# Shaping an antibody against a bacterial sorting-domain protein

The target is a secretion system C-terminal sorting domain-containing protein from *Flavipsychrobacter stenotrophus*, possibly a single domain of it. The site spans several strands and neighbouring loops, mixing hydrophobic and polar residues.

Target sequence: MNDVTIIPNPAHNIISVQVTNSNTNGTVELINTIGQLVGKQAISSGTTSMDISALPTGLYIAVVHVNGAMVVKKVQKL

Starting antibody Fv: VH: DVQLKQSGPGLVQPSQSLSITCTVSGFSLTDSLIHWVRQSPGKGLEWLGVIWTDGKAHYNAAFISRLTISKDNSKSQVFFKMNSLQANDTGIYYCGREDQDSDSYYWGQGTSVTVSS VL: DIQMTQTTSSLSASLGDRVTISCRASQDVYKLLNWYQQKPDGTVKLLIYYASSLQSGVPSRFSGSGSGTDYSLTISNLEQEDIATYFCQQDFLIPYTFGGGTKLEIK

Modelled complex:
Amino acid sequence: MNDVTIIPNPAHNIISVQVTNSNTNGTVELINTIGQLVGKQAISSGTTSMDISALPTGLYIAVVHVNGAMVVKKVQKL
Amino acid sequence: DVQLKQSGPGLVQPSQSLSITCTVSGFSLTDSLIHWVRQSPGKGLEWLGVIWTDGKAHYNAAFISRLTISKDNSKSQVFFKMNSLQANDTGIYYCGREDQDSDSYYWGQGTSVTVSS
Amino acid sequence: DIQMTQTTSSLSASLGDRVTISCRASQDVYKLLNWYQQKPDGTVKLLIYYASSLQSGVPSRFSGSGSGTDYSLTISNLEQEDIATYFCQQDFLIPYTFGGGTKLEIK
């Protein structure tokens, strides 16, 4: 399984999606607590920044697809 | 040791307010989320809301008009206040700690609340 | 709201048995599913998070499995201290919701 880290958490404006042990590309999708897709971005090995400054304060779920696997992380937007 | 100790009234009259203080030890409220859950005979376990590390609260929509959750980090206390209690609010109310990285959850002992005249 | 269903409300088993408790969600919860133990004295403890991850300090005879809408908790080698009610709970979407519970008795 790939190690996925999302920092900072909590976050104000920017989150970094860090993927280790990966040599392929993937995606991150951000979903609000009622299940609506509110962001989507391609990721590559290493670190990808995602601008969340336009999102309301609240809890979000990051769904990361990499190498055919799915990793889900909770993200707090300040 | 992680502990959550709840104070509570036990008996509340209809239309009155319920106030519960959850006093925590063994961790900092700046590092943990505190959830509130109740258990009632008619509805089982219901999630009521959460207060985040920064002090913002999020509520179950069914309770948002009458529930306030707040905290004082320096006193290690989380405050639960619910207004306009009725008989169907009778139950056991719990506070619970979630570590921000989700590797531990601890619940308080529960506060038994009976709403009767 | 996501409905969580535990169709078995009570279960009776013998010491040393293996028991499985099922939980079904009304929609995919992406393994954001927890299992809790409530002892008869009212004490509540997390057993399993993220469908299959064992909480620190929980005996290895507890295990969780499942994905999508169907999840289960398995208790191997049942012990007297396992007399409790077991709840599943989704923490995917607010409001977080619980199953109705499965009461386990040992005979």

Antibody residues are marked HC (heavy chain) or LC (light chain), and unmarked residues belong to the target. Numbering is sequential along each chain. All structures and outcomes here are computed predictions and may not reflect real binding.

## Variant 1

Problem: HC Asp54 grazes target Gln76 and Leu78, while HC Gln100 brushes Asn9, Pro10 and Gln76. Is serine in place of HC Asp54, with asparagine in place of HC Gln100, harmful or helpful to the complex?

Solution: Helpful, by prediction, so this becomes the template, the best design so far and the basis for further substitutions. HC Ser54 has no steady contact, and the HC Asn100 backbone hydrogen-bonds to Asn9. New hydrogen bonds also join HC Tyr105 to Lys74 and LC Tyr50 to the Val72 backbone. Shorter side chains may let the loops settle, though this variant cannot apportion the credit.

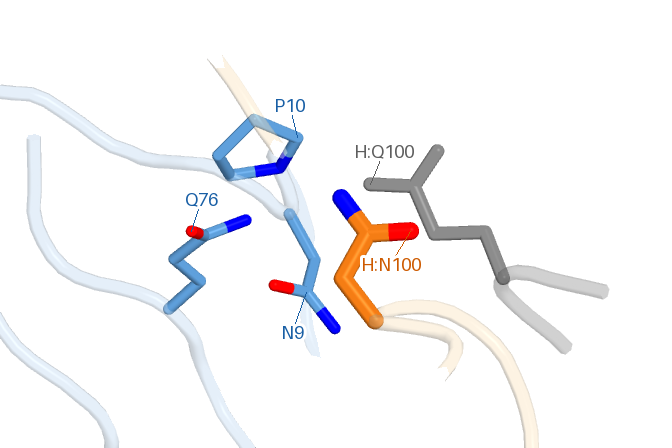
Asparagine (orange) in place of HC Gln100 (gray), with target Asn9, Pro10 and Gln76 in blue. Dashes in these pictures mark polar contacts in a single prediction; the text goes by what most predictions agree on, which may be fewer bonds.

## Variant 2

Problem: LC Tyr30 rests against target Met70. Would glutamine in its place compromise the antibody's hold?

Solution: Yes, the predicted loss is severe, and the template stays. No reliable bound arrangement emerges. Glutamine may offer too little nonpolar surface to cover the methionine.

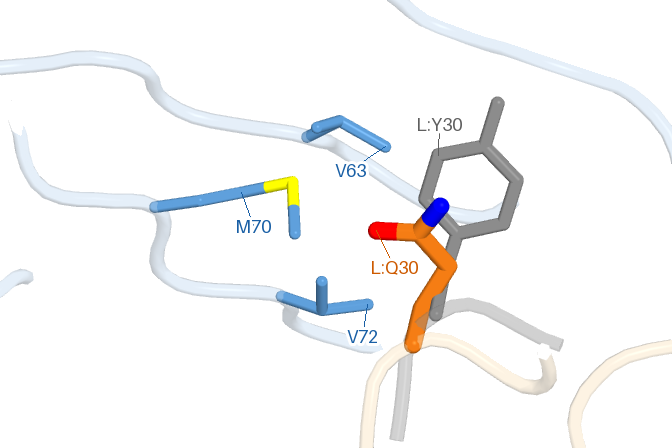
Glutamine in place of LC Tyr30, with target Val63, Met70 and Val72.

## Variant 3

Problem: Should we worry that arginine in place of LC Tyr30, the ring against Met70, might wreck binding?

Solution: No, it is expected to enhance binding and joins the template. Arginine keeps the Met70 contact, although LC Asp91 loses its backbone hydrogen bond to Lys74 and LC Leu93 leaves Thr33. Arginine's long side chain may cover methionine as tyrosine does, but the contacts do not explain the gain.

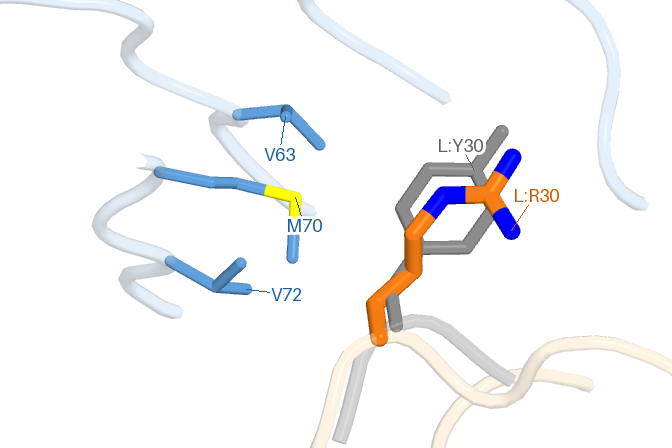
Arginine in place of LC Tyr30, with target Val63, Met70 and Val72.

## Variant 4

Problem: HC Asn100 lies against target Pro10 and hydrogen-bonds to Asn9 and Gln76. Is the antibody improved by arginine in its place?

Solution: It appears not; predicted binding worsens sharply, and asparagine stays. The antibody cannot be placed with confidence, perhaps because arginine is too bulky here or is repelled by nearby Lys74.

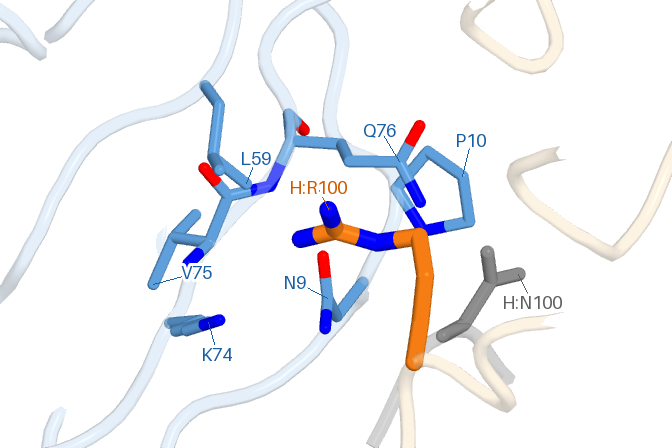
Arginine in place of HC Asn100, laid onto the template's pose, with target Asn9, Pro10, Lys74 and Gln76.

## Variant 5

Problem: LC Ile94 leans on target Thr33, and their backbones share a hydrogen bond. How does asparagine in its place look for binding?

Solution: Very poor; modelled binding deteriorates greatly, so isoleucine remains. There is no dependable complex to inspect, but losing nonpolar contact with this loop is a plausible cause.

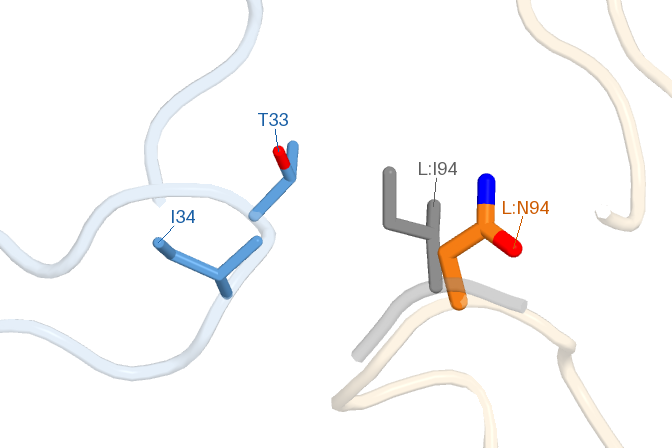
Asparagine in place of LC Ile94, with target Thr33 and Ile34.

## Variant 6

Problem: LC Tyr50 sits against target Val72 and hydrogen-bonds to its backbone. Does binding get worse or better with methionine in place of this tyrosine?

Solution: Worse, the prediction says, and the template is unchanged. Methionine still touches Val72 but lacks a hydroxyl, so the lost hydrogen bond probably matters.

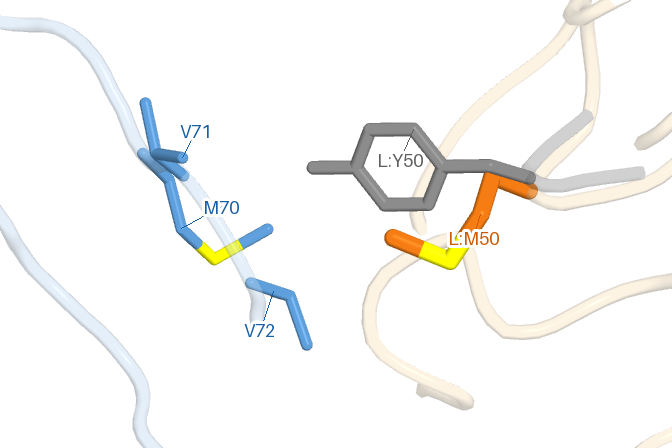
Methionine in place of LC Tyr50, with target Met70, Val71 and Val72.

## Variant 7

Problem: LC Leu32 nestles against target Ile61 and Val72. Is lysine in its place harmful or helpful?

Solution: It is predicted to be very harmful, and leucine is kept. No convincing pose is found. Lysine would presumably bury a charge against hydrophobic residues, close to the like-charged Lys74.

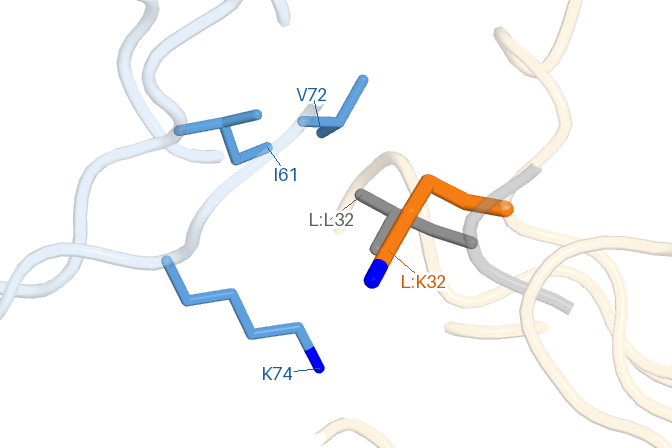
Lysine in place of LC Leu32, with target Ile61, Val72 and Lys74.

## Variant 8

Problem: LC Asp91 lies against target Lys74 in a salt bridge. Would glycine in place of this aspartate loosen the antibody's hold?

Solution: Yes, a weaker hold is expected, and the template stands. Glycine only skims Ile61 and Lys74, and the missing charge pair is the likely cost.

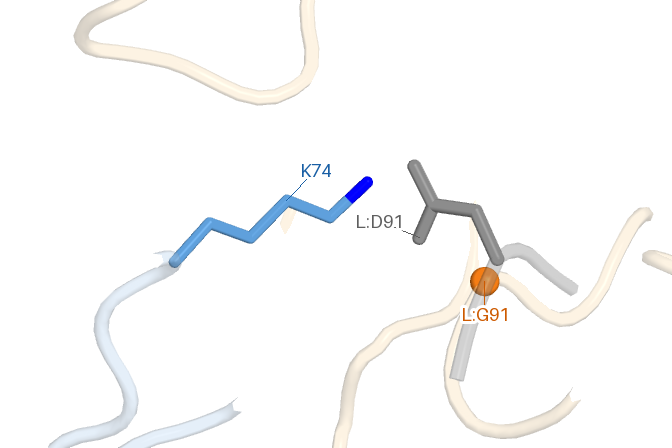
Glycine in place of LC Asp91, with target Lys74.

## Variant 9

Problem: Is glutamate in place of LC Asp91, the salt-bridge partner of Lys74, cause for concern?

Solution: Yes, binding is predicted to worsen, so aspartate stays. The salt bridge survives, but LC Tyr50 loses both its packing and its hydrogen bond with Val72. The extra methylene may preserve the charge pair by nudging neighbours out of position.

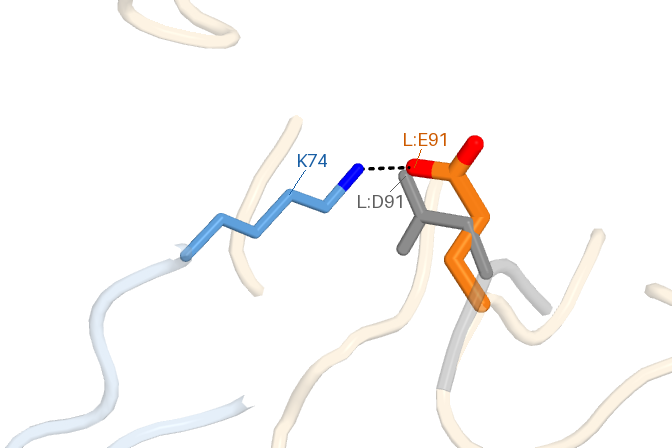
Glutamate in place of LC Asp91, with target Lys74.

## Variant 10

Problem: LC Ile94 holds target Thr33 through packing and a backbone hydrogen bond, while LC Tyr96 grazes Thr33 and Leu59. Is the antibody improved by serine in place of LC Ile94 and lysine in place of LC Tyr96?

Solution: Apparently not; computed binding worsens, and neither is kept. Serine retains the backbone bond without the packing, and lysine finds no steady partner, though HC Asn100 gains a hydrogen bond to the Asn9 backbone. Lost nonpolar contact would fit variant 5, but either substitution could be responsible.

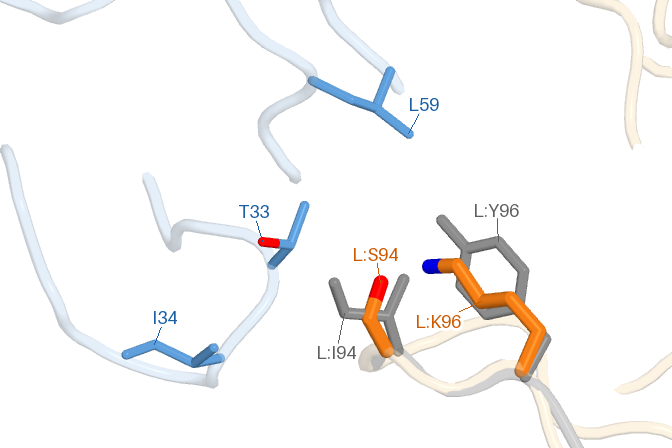
Serine in place of LC Ile94 and lysine in place of LC Tyr96, with target Thr33, Ile34 and Leu59.

## Variant 11

Problem: HC Lys56 hydrogen-bonds to the backbone of target Thr57, and LC Asp91 pairs with Lys74. How does leucine in place of HC Lys56, plus glutamate in place of LC Asp91, look?

Solution: Poor; predicted binding declines, and the template holds. Leucine rests on Thr57 without the hydrogen bond, and glutamate keeps the salt bridge. LC Phe92 leaves Ile61, and LC Leu93 leaves Gly35. Since glutamate is unfavorable alone, leucine's effect is unclear.

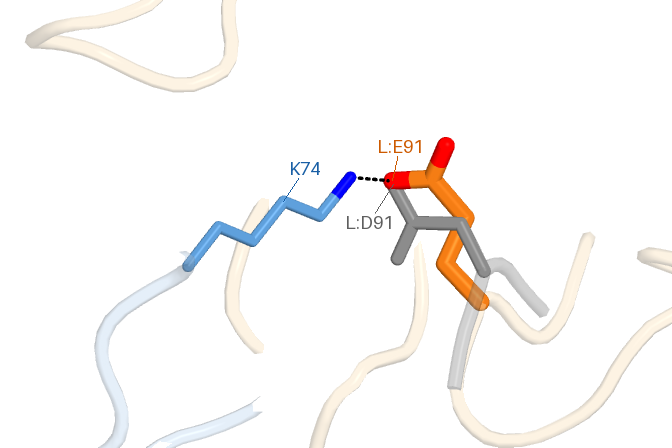
Glutamate in place of LC Asp91 in this variant, with target Lys74.

## Variant 12

Problem: HC Asn100 engages target Asn9, Pro10 and Gln76. Does binding get worse or better with the original glutamine in its place?

Solution: Worse, as modelled, so asparagine is retained. Glutamine keeps only the Gln76 hydrogen bond. This reversal isolates one substitution from variant 1 and, together with variant 4, suggests that a short side chain fits best.

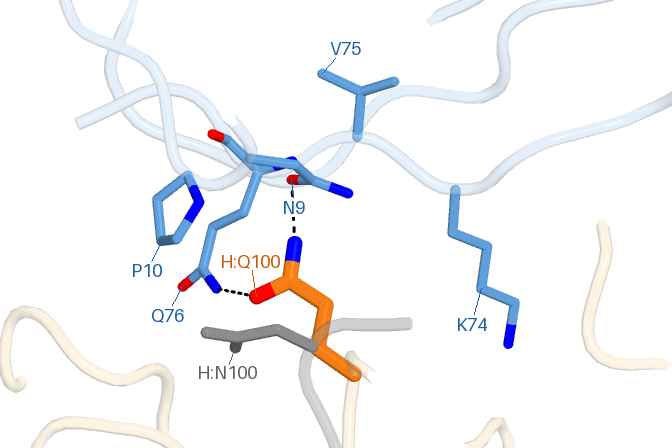
Glutamine in place of HC Asn100, with target Asn9, Pro10 and Gln76.

## Variant 13

Problem: HC Trp52 covers target Gly58 and Leu59, while LC Leu93 meets Ile34 and Gly35. Is lysine in place of HC Trp52, with arginine in place of LC Leu93, harmful or helpful?

Solution: Strongly harmful in the prediction, and both are discarded. No trustworthy pose results. Each substitution brings charge to a nonpolar contact, a likely penalty, but their effects cannot be separated.

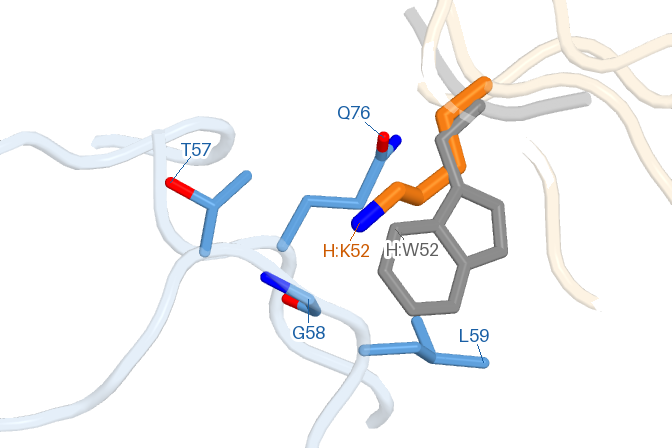
Lysine in place of HC Trp52, laid onto the template's pose, with target Thr57, Gly58, Leu59 and Gln76.

## Variant 14

Problem: HC Thr53 hydrogen-bonds to target Gln76, and HC Lys56 to the Thr57 backbone. Would phenylalanine in place of HC Thr53 and threonine in place of HC Lys56 compromise the hold?

Solution: Yes, it is expected to weaken, and the template stays. The pose shifts, with phenylalanine only brushing Asn9 and Gln76. HC Thr56 and HC Ser54 now hydrogen-bond to Gln76, while HC Asn100 trades that partner for Lys73 and the Lys74 backbone. LC Arg30 loses Met70, and LC Asp91 its salt bridge. The bulky ring may force this rearrangement, though it is not tested alone.

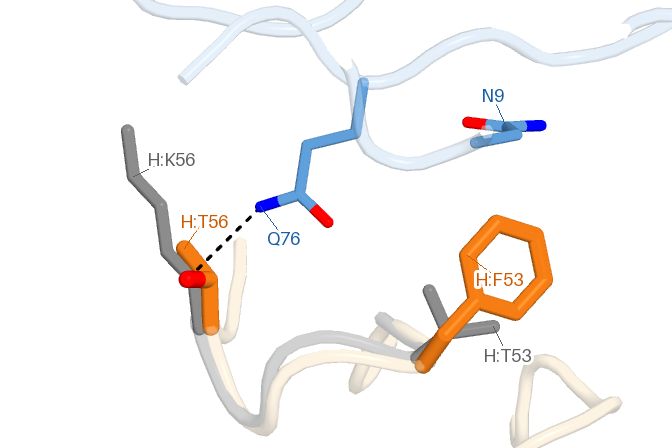
Phenylalanine in place of HC Thr53 and threonine in place of HC Lys56, with the template laid onto the new pose beside target Asn9 and Gln76.

## Variant 15

Problem: HC Trp52 lies over target Gly58 and Leu59. Should we fear that leucine in place of this tryptophan might spoil binding?

Solution: No, predicted binding improves greatly, making this the new template. Leucine keeps both contacts, and HC His58 now touches Thr33 and hydrogen-bonds to the Leu59 backbone. A smaller hydrophobic side chain probably lets the histidine move closer.

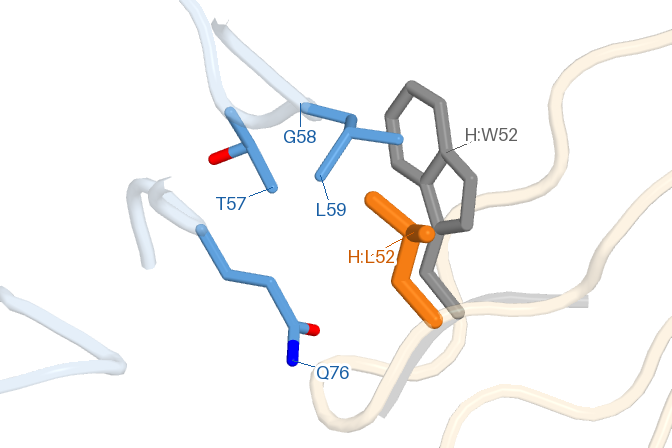
Leucine in place of HC Trp52, with target Thr57, Gly58, Leu59 and Gln76.

## What the target wants

Variant 15 is the overall best, predicted to bind far better than the start, with a confidently modelled interface. Its substitutions give HC Leu52, HC Ser54, HC Asn100 and LC Arg30.

Final sequence: VH: DVQLKQSGPGLVQPSQSLSITCTVSGFSLTDSLIHWVRQSPGKGLEWLGVILTSGKAHYNAAFISRLTISKDNSKSQVFFKMNSLQANDTGIYYCGREDNDSDSYYWGQGTSVTVSS VL: DIQMTQTTSSLSASLGDRVTISCRASQDVRKLLNWYQQKPDGTVKLLIYYASSLQSGVPSRFSGSGSGTDYSLTISNLEQEDIATYFCQQDFLIPYTFGGGTKLEIK

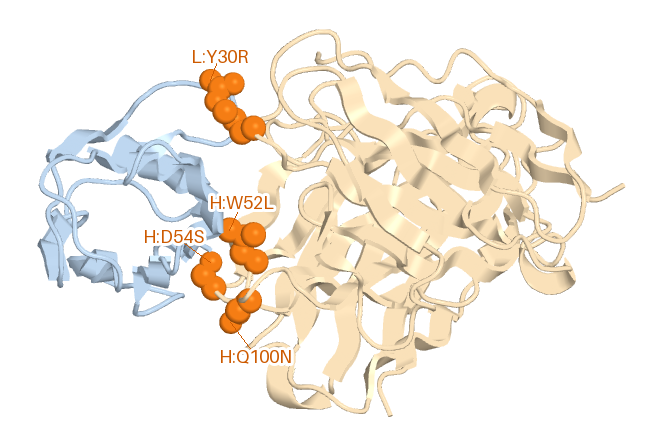
The final complex, with the target pale blue, the antibody pale orange and side chains that differ from the start as orange spheres.

The predictions favor nonpolar side chains of moderate size: HC Leu52 on Gly58 and Leu59, LC Leu32 on Ile61 and Val72, and LC Ile94 on Thr33 and Ile34. LC Phe92 and LC Leu93 extend this surface, though neither is tested alone. At Met70, LC Arg30 is preferred over tyrosine, with glutamine far behind.

The favored polar contacts depend on reach as well as chemistry. LC Asp91 pairs with Lys74, as does the untested HC Glu98. HC Asn100 fits beside Asn9 and Pro10 and shares Gln76 with HC Thr53, while LC Tyr50 hydrogen-bonds to the Val72 backbone.

The predictions argue against placing charged or small polar groups at the hydrophobic contacts, removing the LC Tyr50 hydrogen bond or the LC Asp91 charge, and lengthening LC Asp91 or HC Asn100 by even one methylene.